The target is a winged helix-turn-helix transcriptional regulator from Actinomycetota, possibly one domain of it.

Target sequence: MLETSGIARGMYELGALVVDLDSYSARLDGHDLEISGSQLELLAVLIANKHRVMDRDELAKMLGLQHARTVDVLLSSLRHRIGREFVRNVRSRGWIIDATAFAS

Starting nanobody, the binder, numbered sequentially along the chain shown: QVQLQESGGGLVQAGGSLRLSCAASGSIRRILLMGWYRQAPGKEREFVATIDSRGNTYYADSVKGRFTISRDNAKNTVYLQMNSLKPEDTAVYYCAVLALLPDDPDTLDLYWGQGTQVTVSS

Whether a mutation strengthens, weakens or preserves binding was judged by computation, and the structures are computed too; nothing here was measured.

Can I order p.Leu32Val + p.Pro105Leu without worrying about losing binding? Yes, binding is predicted to improve on the starting design, the first incumbent. In CDR1, Leu32 packs against the target's Asp98, and Val32 still does. In CDR3, the backbone of Pro105 hydrogen-bonds to the target's Arg88, whereas Leu105 only grazes Arg84 and Arg88. Elsewhere, binder Ser53 gains a hydrogen bond to Thr100, Arg54 reaches Ala99 and Asp106 forms a salt bridge with Arg79, while Leu100 loses its packing on Arg88. These mixed shifts don't settle which mutation helps. Both join the incumbent.

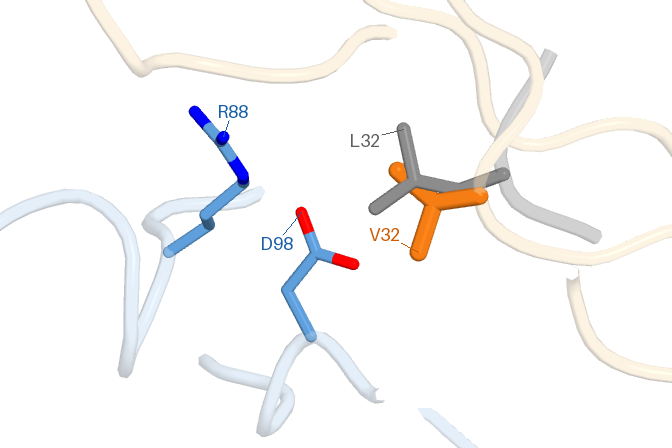
Close-up of p.Leu32Val with the target's Arg88 and Asp98; the old side chain is gray, the new one orange and the target blue. Each close-up shows one of several predicted models, with close polar atoms joined by dashes; a bond that most other predictions lack is treated as absent in the text.

Pick the right word for the p.Thr50Leu + p.Asp104Glu + p.Thr107His mutant's binding: stronger or weaker? Weaker, and by a large margin, according to the prediction. In the incumbent, Thr50 (CDR2) lightly meets the target's His51, while in CDR3 Asp104 forms a salt bridge with Arg91 and Thr107 packs against Asn89 and Arg91. The model can't place the mutant's side chains reliably, so the cause stays open. Glutamate keeps the negative charge at 104, so lost charge is not the obvious culprit. The incumbent is unchanged.

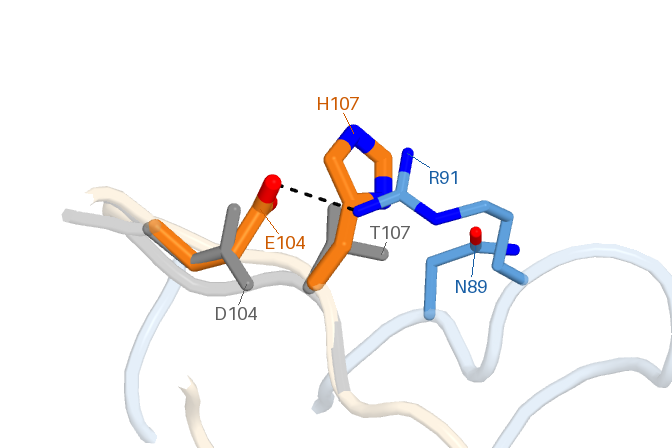
Close-up of p.Thr107His and p.Asp104Glu with the target's Asn89 and Arg91.

Could p.Leu100Thr + p.Asp106Glu boost the avidity of the binder for the target? No, it is predicted to reduce binding, and by a large amount. Both positions are in CDR3. Thr100 touches the target's Arg88 as lightly as Leu100 does. Glu106 keeps the packing and salt bridge with Arg84 but loses the bridge to Arg79. Val32, Ser53 and Thr107 each lose a contact, while Arg30 and the backbone of Leu105 gain hydrogen bonds, to Thr100 and Arg88. That balance doesn't explain so steep a fall. The incumbent stays.

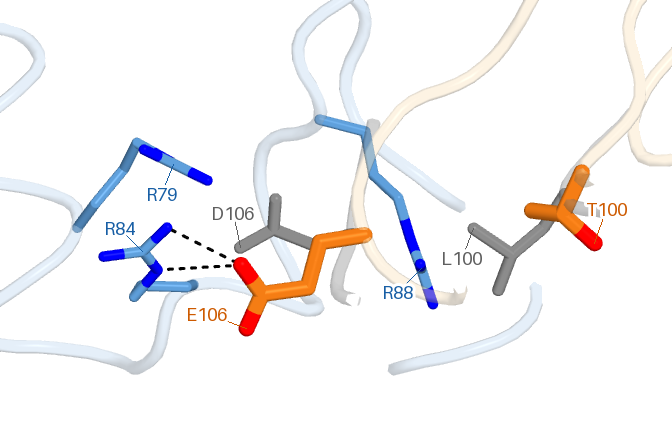
Close-up of p.Asp106Glu and p.Leu100Thr with the target's Arg79, Arg84 and Arg88.

Tell me whether p.Leu105Phe + p.Asp109Arg affects how the binder binds the target. It seems to: binding is predicted to weaken greatly. Phe105 packs on the target's Arg84, but the other CDR3 mutation swaps Asp109, which packs on Arg91 and forms a salt bridge with it, for an arginine of the same charge as Arg91. Binder Asp104 loses its own bridge to Arg91 as well. Repulsion between like charges is a likely reason, though Phe105 is not tested separately. Neither mutation is kept.

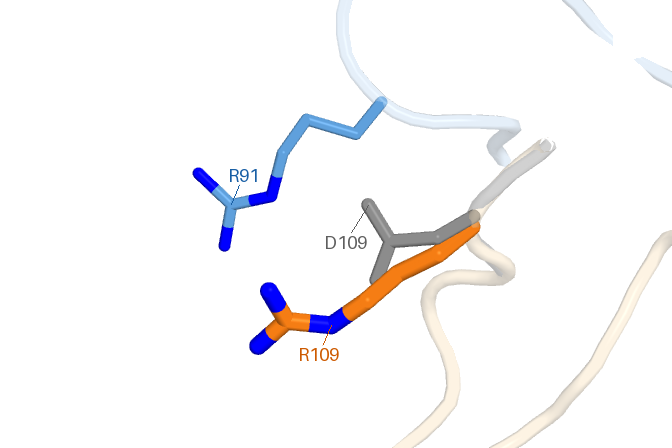
Close-up of p.Asp109Arg with the target's Arg91.

For the p.Tyr58Phe + p.Asp106Trp + p.Thr107Ile mutant, what is the direction of any change in binding to the target? Downward: binding is expected to deteriorate. In CDR2, Phe58 packs on the target's His51 just as Tyr58 does. In CDR3, Trp106 packs on Arg84 and Glu85 but gives up Asp106's salt bridges with Arg79 and Arg84. Ile107 stays against Arg91 but leaves Asn89, perhaps because a nonpolar side chain suits that polar neighbor less well. Arg30 and the backbone of Leu105 gain hydrogen bonds, to Thr100 and Arg88. The three mutations can't be separated, and the incumbent holds.

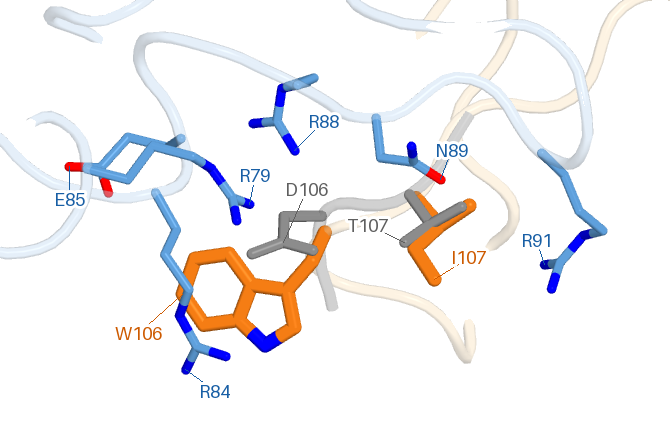
Close-up of p.Asp106Trp and p.Thr107Ile with the target's Arg79, Arg84, Glu85, Arg88, Asn89 and Arg91.

Is the p.Arg30Asn + p.Leu33Tyr + p.Thr107Asn mutant a weaker or stronger partner for the target? Much weaker, it appears from the prediction. In the incumbent's CDR1, Arg30 packs on the target's Thr100 despite lying near the like-charged Arg88, and Leu33 brushes Lys50, His51 and Ile96. Thr107, in CDR3, packs on Asn89 and Arg91. The mutant's contacts can't be modelled with confidence. The bulkier tyrosine may be crowded at 33, but that is only one possibility among three mutations. The incumbent remains.

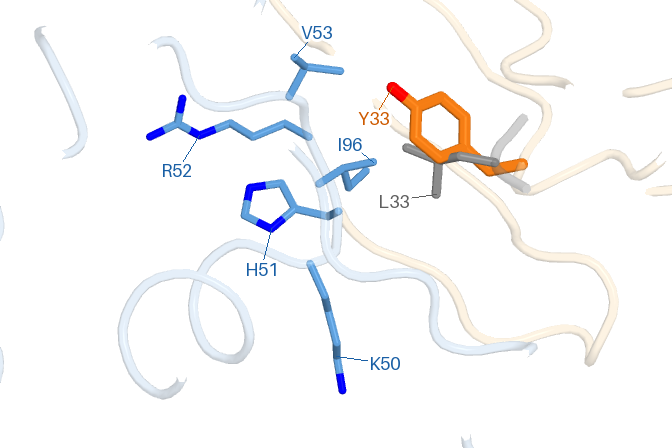
Close-up of p.Leu33Tyr with the target's Lys50, His51, Arg52, Val53 and Ile96.

Can I order p.Val32Glu + p.Asp106Glu without worrying about losing binding? No, binding likely drops, and sharply. Val32 (CDR1) packs on the target's Asp98, and Asp106 (CDR3) forms salt bridges with Arg79 and Arg84. No trustworthy arrangement emerges for the mutant. A plausible reason is that Glu32 brings a negative charge towards the negative Asp98, although Glu106 arrives at the same time. The incumbent is untouched.

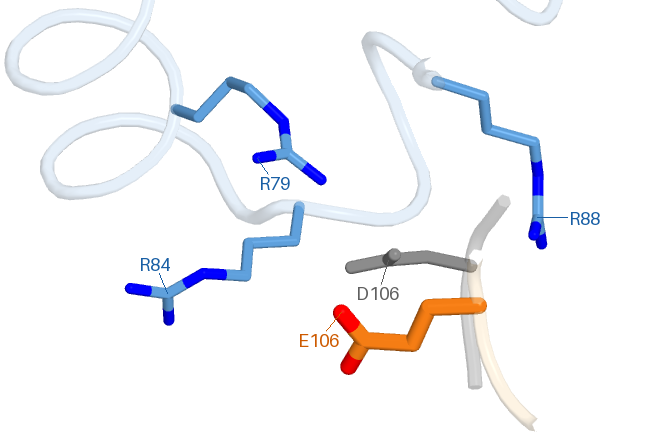
Close-up of p.Asp106Glu with the target's Arg79, Arg84 and Arg88.

Pick the right word for the p.Tyr58Phe + p.Asp106Ile + p.Leu108Ile mutant's binding: stronger or weaker? Weaker, the prediction says. Phe58 (CDR2) still packs on the target's His51. In CDR3, Ile108 keeps Leu108's packing on Arg88 and Val90 and its backbone pairing with Asn89 and Arg91. Ile106 trades its salt bridges for packing on Arg84 and Glu85, plus a backbone hydrogen bond to Arg88. Val32 leaves Asp98, yet Arg30, Leu100 and Leu105 all gain contacts. On paper this looks respectable, so the contacts don't explain the loss. The incumbent stands.

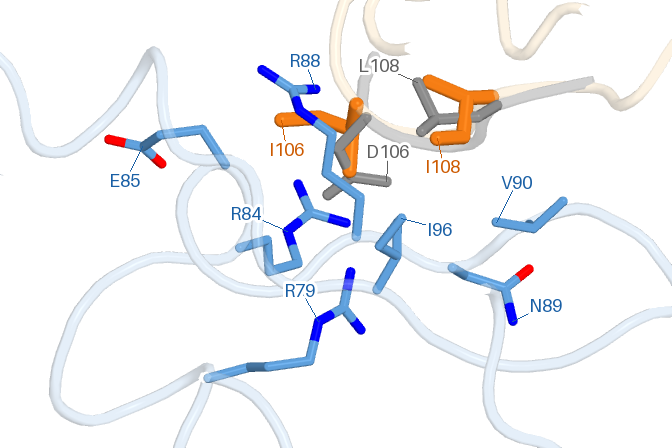
Close-up of p.Leu108Ile and p.Asp106Ile with the target's Arg79, Arg84, Glu85, Arg88, Asn89, Val90 and Ile96.

Could p.Arg30Lys + p.Leu100Arg boost the avidity of the binder for the target? No, the prediction is a large loss of binding. Arg30 (CDR1) packs on the target's Thr100, and Leu100 (CDR3) lightly touches Arg88. The model gives no dependable position for either replacement. Lysine preserves the charge at 30, but Arg100 adds a positive charge close to Arg88, so repulsion is a reasonable suspicion. The pair is dropped.

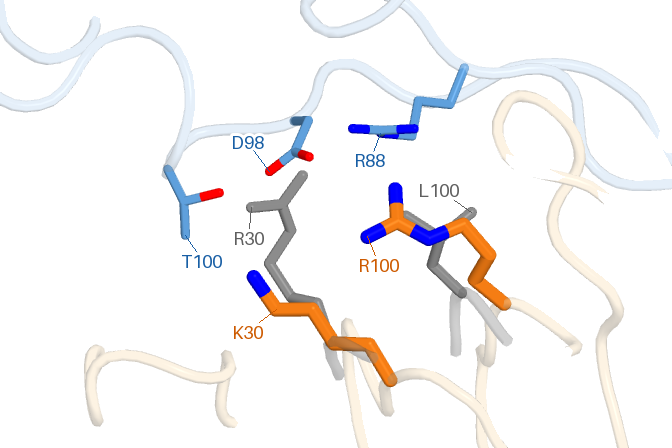
Close-up of p.Arg30Lys and p.Leu100Arg with the target's Arg88, Asp98 and Thr100.

Tell me whether p.Ser53Tyr + p.Asp109Gly affects how the binder binds the target. It seems to: binding is predicted to weaken greatly. The small Ser53 (CDR2) hydrogen-bonds to the target's Thr100, including its backbone, and Asp109 (CDR3) holds Arg91 through a salt bridge. The mutant's interface can't be modelled reliably. Glycine has no charged side chain to offer Arg91, which probably hurts, but the much larger Tyr53 may contribute too. The incumbent carries on.

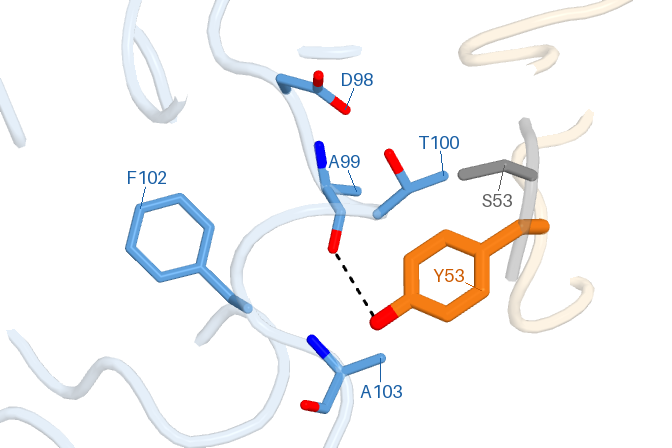
Close-up of p.Ser53Tyr with the target's Asp98, Ala99, Thr100, Phe102 and Ala103.

For the p.Asp106Gly mutant, what is the direction of any change in binding to the target? Downward: binding is expected to deteriorate badly. Asp106, in CDR3, packs on the target's Arg84 and bridges both Arg79 and Arg84. Gly106 offers only a backbone hydrogen bond to Arg88, and Leu33's new packing on His51 doesn't make up for the loss. This mutation stands alone, so the predicted loss is its own. The likely reason is that glycine has no side chain to lay against Arg84. The incumbent keeps Asp106.

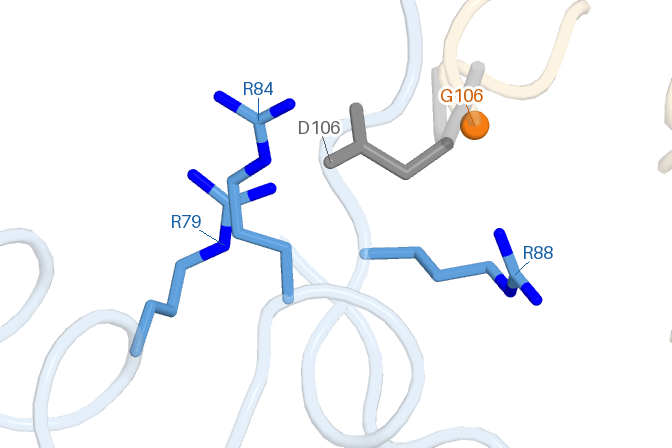
Close-up of p.Asp106Gly with the target's Arg79, Arg84 and Arg88.

Is the p.Asp104Phe mutant a weaker or stronger partner for the target? Much weaker, it appears from the prediction. Asp104 in CDR3 forms a salt bridge with the target's Arg91; Phe104 packs on that arginine instead. Tyr58 gains packing and a hydrogen bond at Lys50, while Ser53 loses its hydrogen bond to Thr100. With only one mutation, the blame falls on position 104, probably because phenylalanine can't answer a positive charge with a negative one. Asp104 stays in the incumbent.

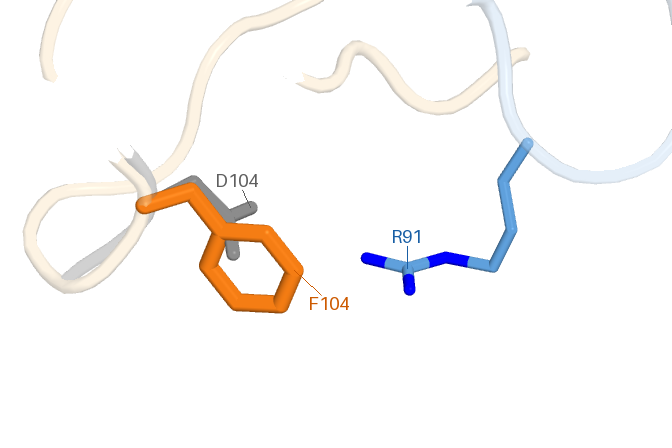
Close-up of p.Asp104Phe with the target's Arg91.

Can I order p.Arg30Phe + p.Leu98Ile + p.Leu100Asn without worrying about losing binding? No, binding likely drops a great deal. Phe30 (CDR1) still packs on the target's Thr100, and Asn100 (CDR3) touches Arg88 as lightly as before. The clearer change is at 98 in CDR3, where Leu98 packs on Val53, Val90 and Ile96 but Ile98 merely skims them. Poorer nonpolar packing there may matter, though the three mutations are not tested apart. The incumbent is kept.

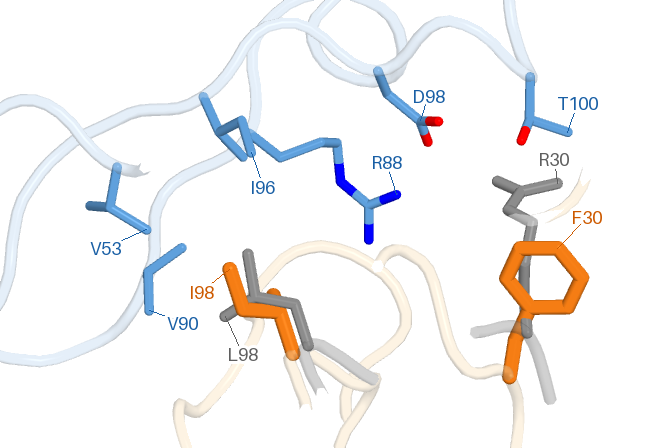
Close-up of p.Leu98Ile and p.Arg30Phe with the target's Val53, Arg88, Val90, Ile96, Asp98 and Thr100.

Pick the right word for the p.Arg54Val mutant's binding: stronger or weaker? Stronger, by prediction. Arg54 in CDR2 packs on the target's Ala99 and Ala103; Val54 keeps Ala99 and lets go of Ala103. Since nothing else is mutated, the gain belongs to this swap. A small nonpolar side chain probably suits an alanine neighbor better than a long charged one. Val54 joins Val32 and Leu105 in the incumbent.

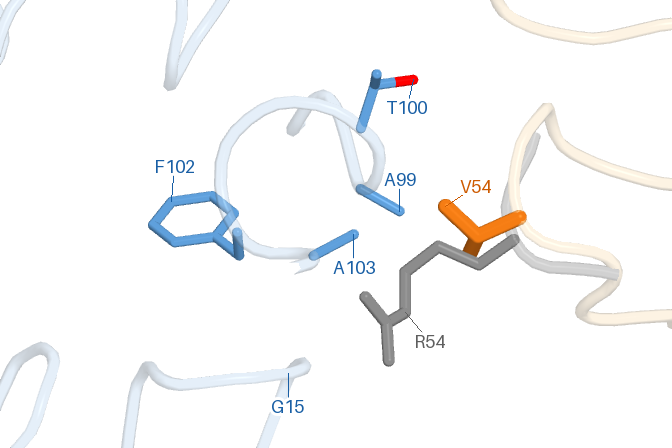
Close-up of p.Arg54Val with the target's Gly15, Ala99, Thr100, Phe102 and Ala103.

Could p.Leu100Thr + p.Asp106Glu + p.Asp109Tyr boost the avidity of the binder for the target? No, binding is predicted to fall, again by a lot. All three sit in CDR3. Thr100 still just touches the target's Arg88, and Glu106 holds Arg84 but not Arg79. Tyr109 packs on Arg91 without a salt bridge, and Asp104's bridge to Arg91 disappears too. Arg30 gains a salt bridge with Asp98, which doesn't rescue the mutant. Leaving Arg91's charge unanswered is a likely handicap, but the first two mutations already did badly as a pair. The incumbent stays.

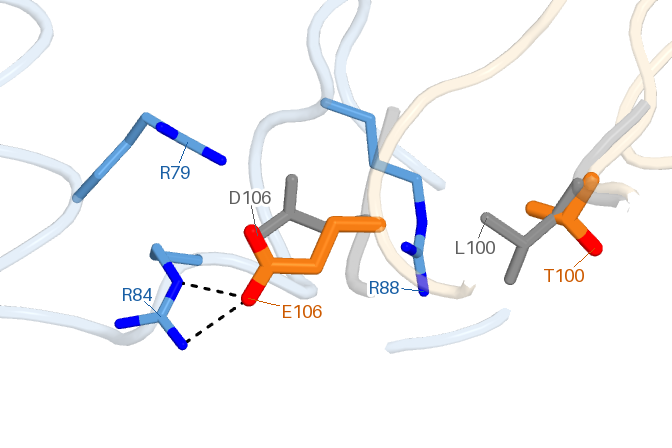
Close-up of p.Asp106Glu and p.Leu100Thr with the target's Arg79, Arg84 and Arg88.

Tell me whether p.Tyr58Pro + p.Asp104Asn + p.Leu108Val affects how the binder binds the target. It seems to: binding is predicted to weaken. Pro58 (CDR2) still packs on the target's His51, and Val108 (CDR3) keeps both the packing and the backbone pairing of Leu108. Asn104 replaces the salt bridge to Arg91 with a hydrogen bond. Arg30 gains contacts with Asp98 and Thr100, and Tyr37 one with His51. The missing charge at 104 is the likeliest weakness, though not an isolated one. The incumbent is unchanged.

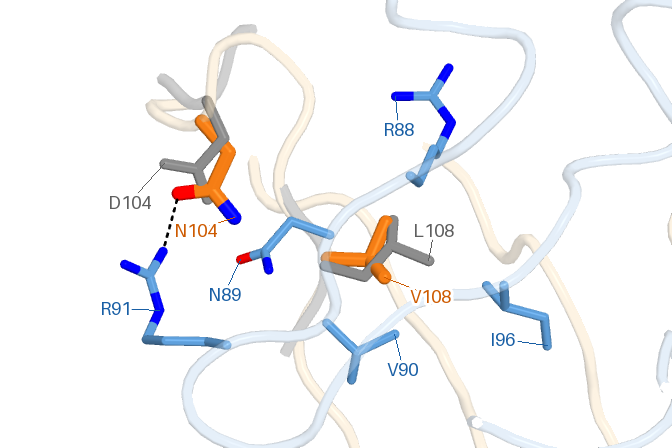
Close-up of p.Leu108Val and p.Asp104Asn with the target's Arg88, Asn89, Val90, Arg91 and Ile96.

For the p.Leu98Val + p.Asp104Trp + p.Asp106Tyr mutant, what is the direction of any change in binding to the target? Downward: binding is expected to deteriorate. All three are CDR3 mutations. Val98 only skims the target's Val53 and Val90 and no longer reaches Ile96. Trp104 packs on Arg91 but loses the salt bridge, and Tyr106 swaps its bridges for packing on Arg84 and Glu85. Arg30 again gains Asp98 and Thr100. The shorter Val98 and the lost charge at 104 could both contribute. None of the three is adopted.

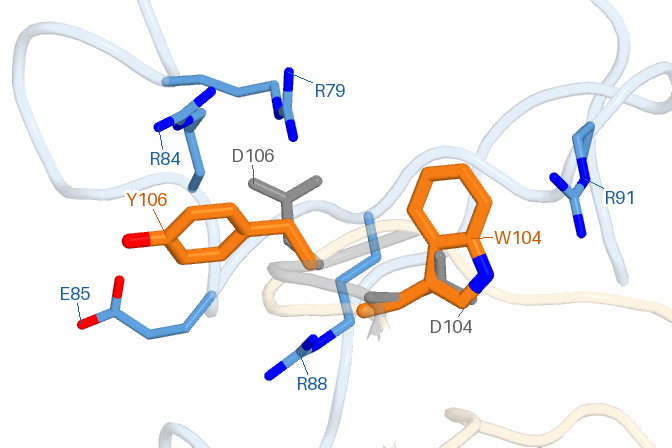
Close-up of p.Asp106Tyr and p.Asp104Trp with the target's Arg79, Arg84, Glu85, Arg88 and Arg91.

Is the p.Arg29Tyr + p.Asp106Val + p.Leu110Thr mutant a weaker or stronger partner for the target? Stronger, it appears from the prediction. Position 29 (CDR1) has no steady contact with the target before or after. In CDR3, Val106 gives up the salt bridges with Arg79 and Arg84 but still packs on Arg84 and keeps its backbone hydrogen bond to Arg88. Thr110 packs on Arg93 as Leu110 does and adds a hydrogen bond, a plausible benefit of its polar group. Arg30 gains Asp98 and Thr100, and Leu100 packs on Arg88. The credit can't be divided, so all three enter the incumbent.

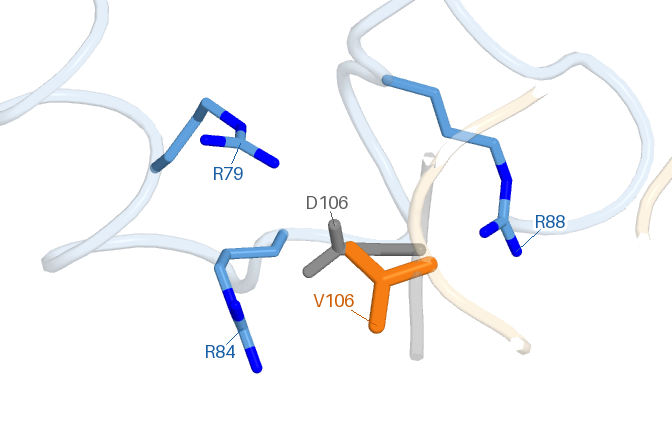
Close-up of p.Asp106Val with the target's Arg79, Arg84 and Arg88.

Can I order p.Asp109Gln + p.Thr110Tyr without worrying about losing binding? No, binding likely drops steeply. In CDR3, Gln109 still packs on the target's Arg91 but can't form Asp109's salt bridge. Tyr110 packs on Val53 and Arg93 but loses Thr110's hydrogen bond to Arg93. The lost negative charge at 109 is a probable cause, with Tyr110 a possible partner in it. The incumbent remains as it was.

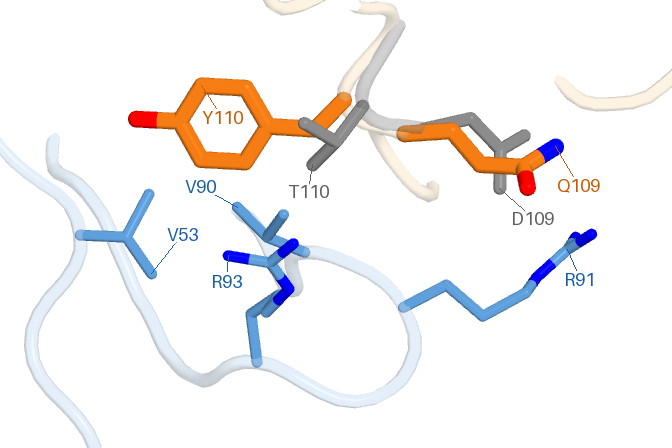
Close-up of p.Thr110Tyr and p.Asp109Gln with the target's Val53, Val90, Arg91 and Arg93.

The last incumbent is therefore the overall best: p.Arg29Tyr + p.Leu32Val + p.Arg54Val + p.Pro105Leu + p.Asp106Val + p.Leu110Thr, predicted to bind far better than the starting design.

Best design: QVQLQESGGGLVQAGGSLRLSCAASGSIYRIVLMGWYRQAPGKEREFVATIDSVGNTYYADSVKGRFTISRDNAKNTVYLQMNSLKPEDTAVYYCAVLALLPDDLVTLDTYWGQGTQVTVSS

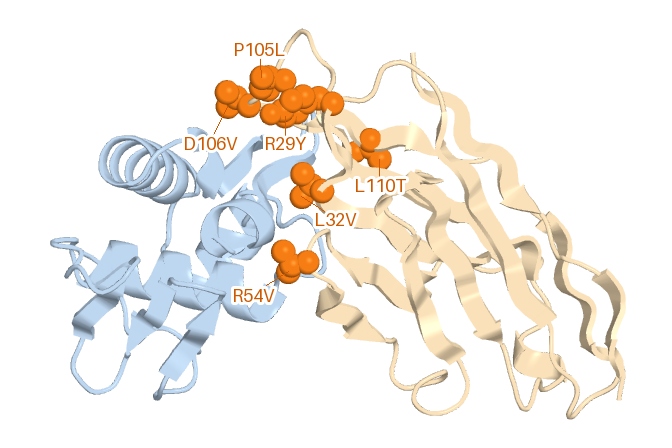
The whole final complex, with the target pale blue, the binder pale orange and the side chains that differ from the start as orange spheres.

What does this target want from a binder? Its surface here is rich in arginine, and the predictions favor a CDR3 that answers it with well-placed negative charge. Aspartates at 104 and 109 both pair with Arg91. Replacing Asp104 with phenylalanine is predicted to be costly by itself, and every replacement at 109 appears in a mutant predicted to be badly weakened, though always with company.

Nonpolar side chains matter too. The predictions favor leucine at 98, against Val53, Val90 and Ile96, and leucine at 100 and 108, near Arg88; the alternatives lose only in combinations, so those preferences are tentative. Position 106 needs a side chain that covers Arg84: glycine fails alone, while valine sits in the best design, so a charge there is not essential. Threonine suits 107, beside Asn89 and Arg91, and 110, beside Arg93.

From CDR1, Arg30 reaches Asp98 and Thr100, and a small nonpolar residue at 32 rests on Asp98. In CDR2, Ser53 hydrogen-bonds to Thr100, valine at 54 meets Ala99 with a clear predicted benefit, and an aromatic residue at 58 packs on His51, though no mutation there is tested alone.

The predictions advise against new positive charge facing Arg88 or Arg91, negative charge facing Asp98, and uncharged stand-ins for Asp104 or Asp109. They also carry a caution: a mutant can keep most of its contacts, or even gain some, and still be predicted to bind less well.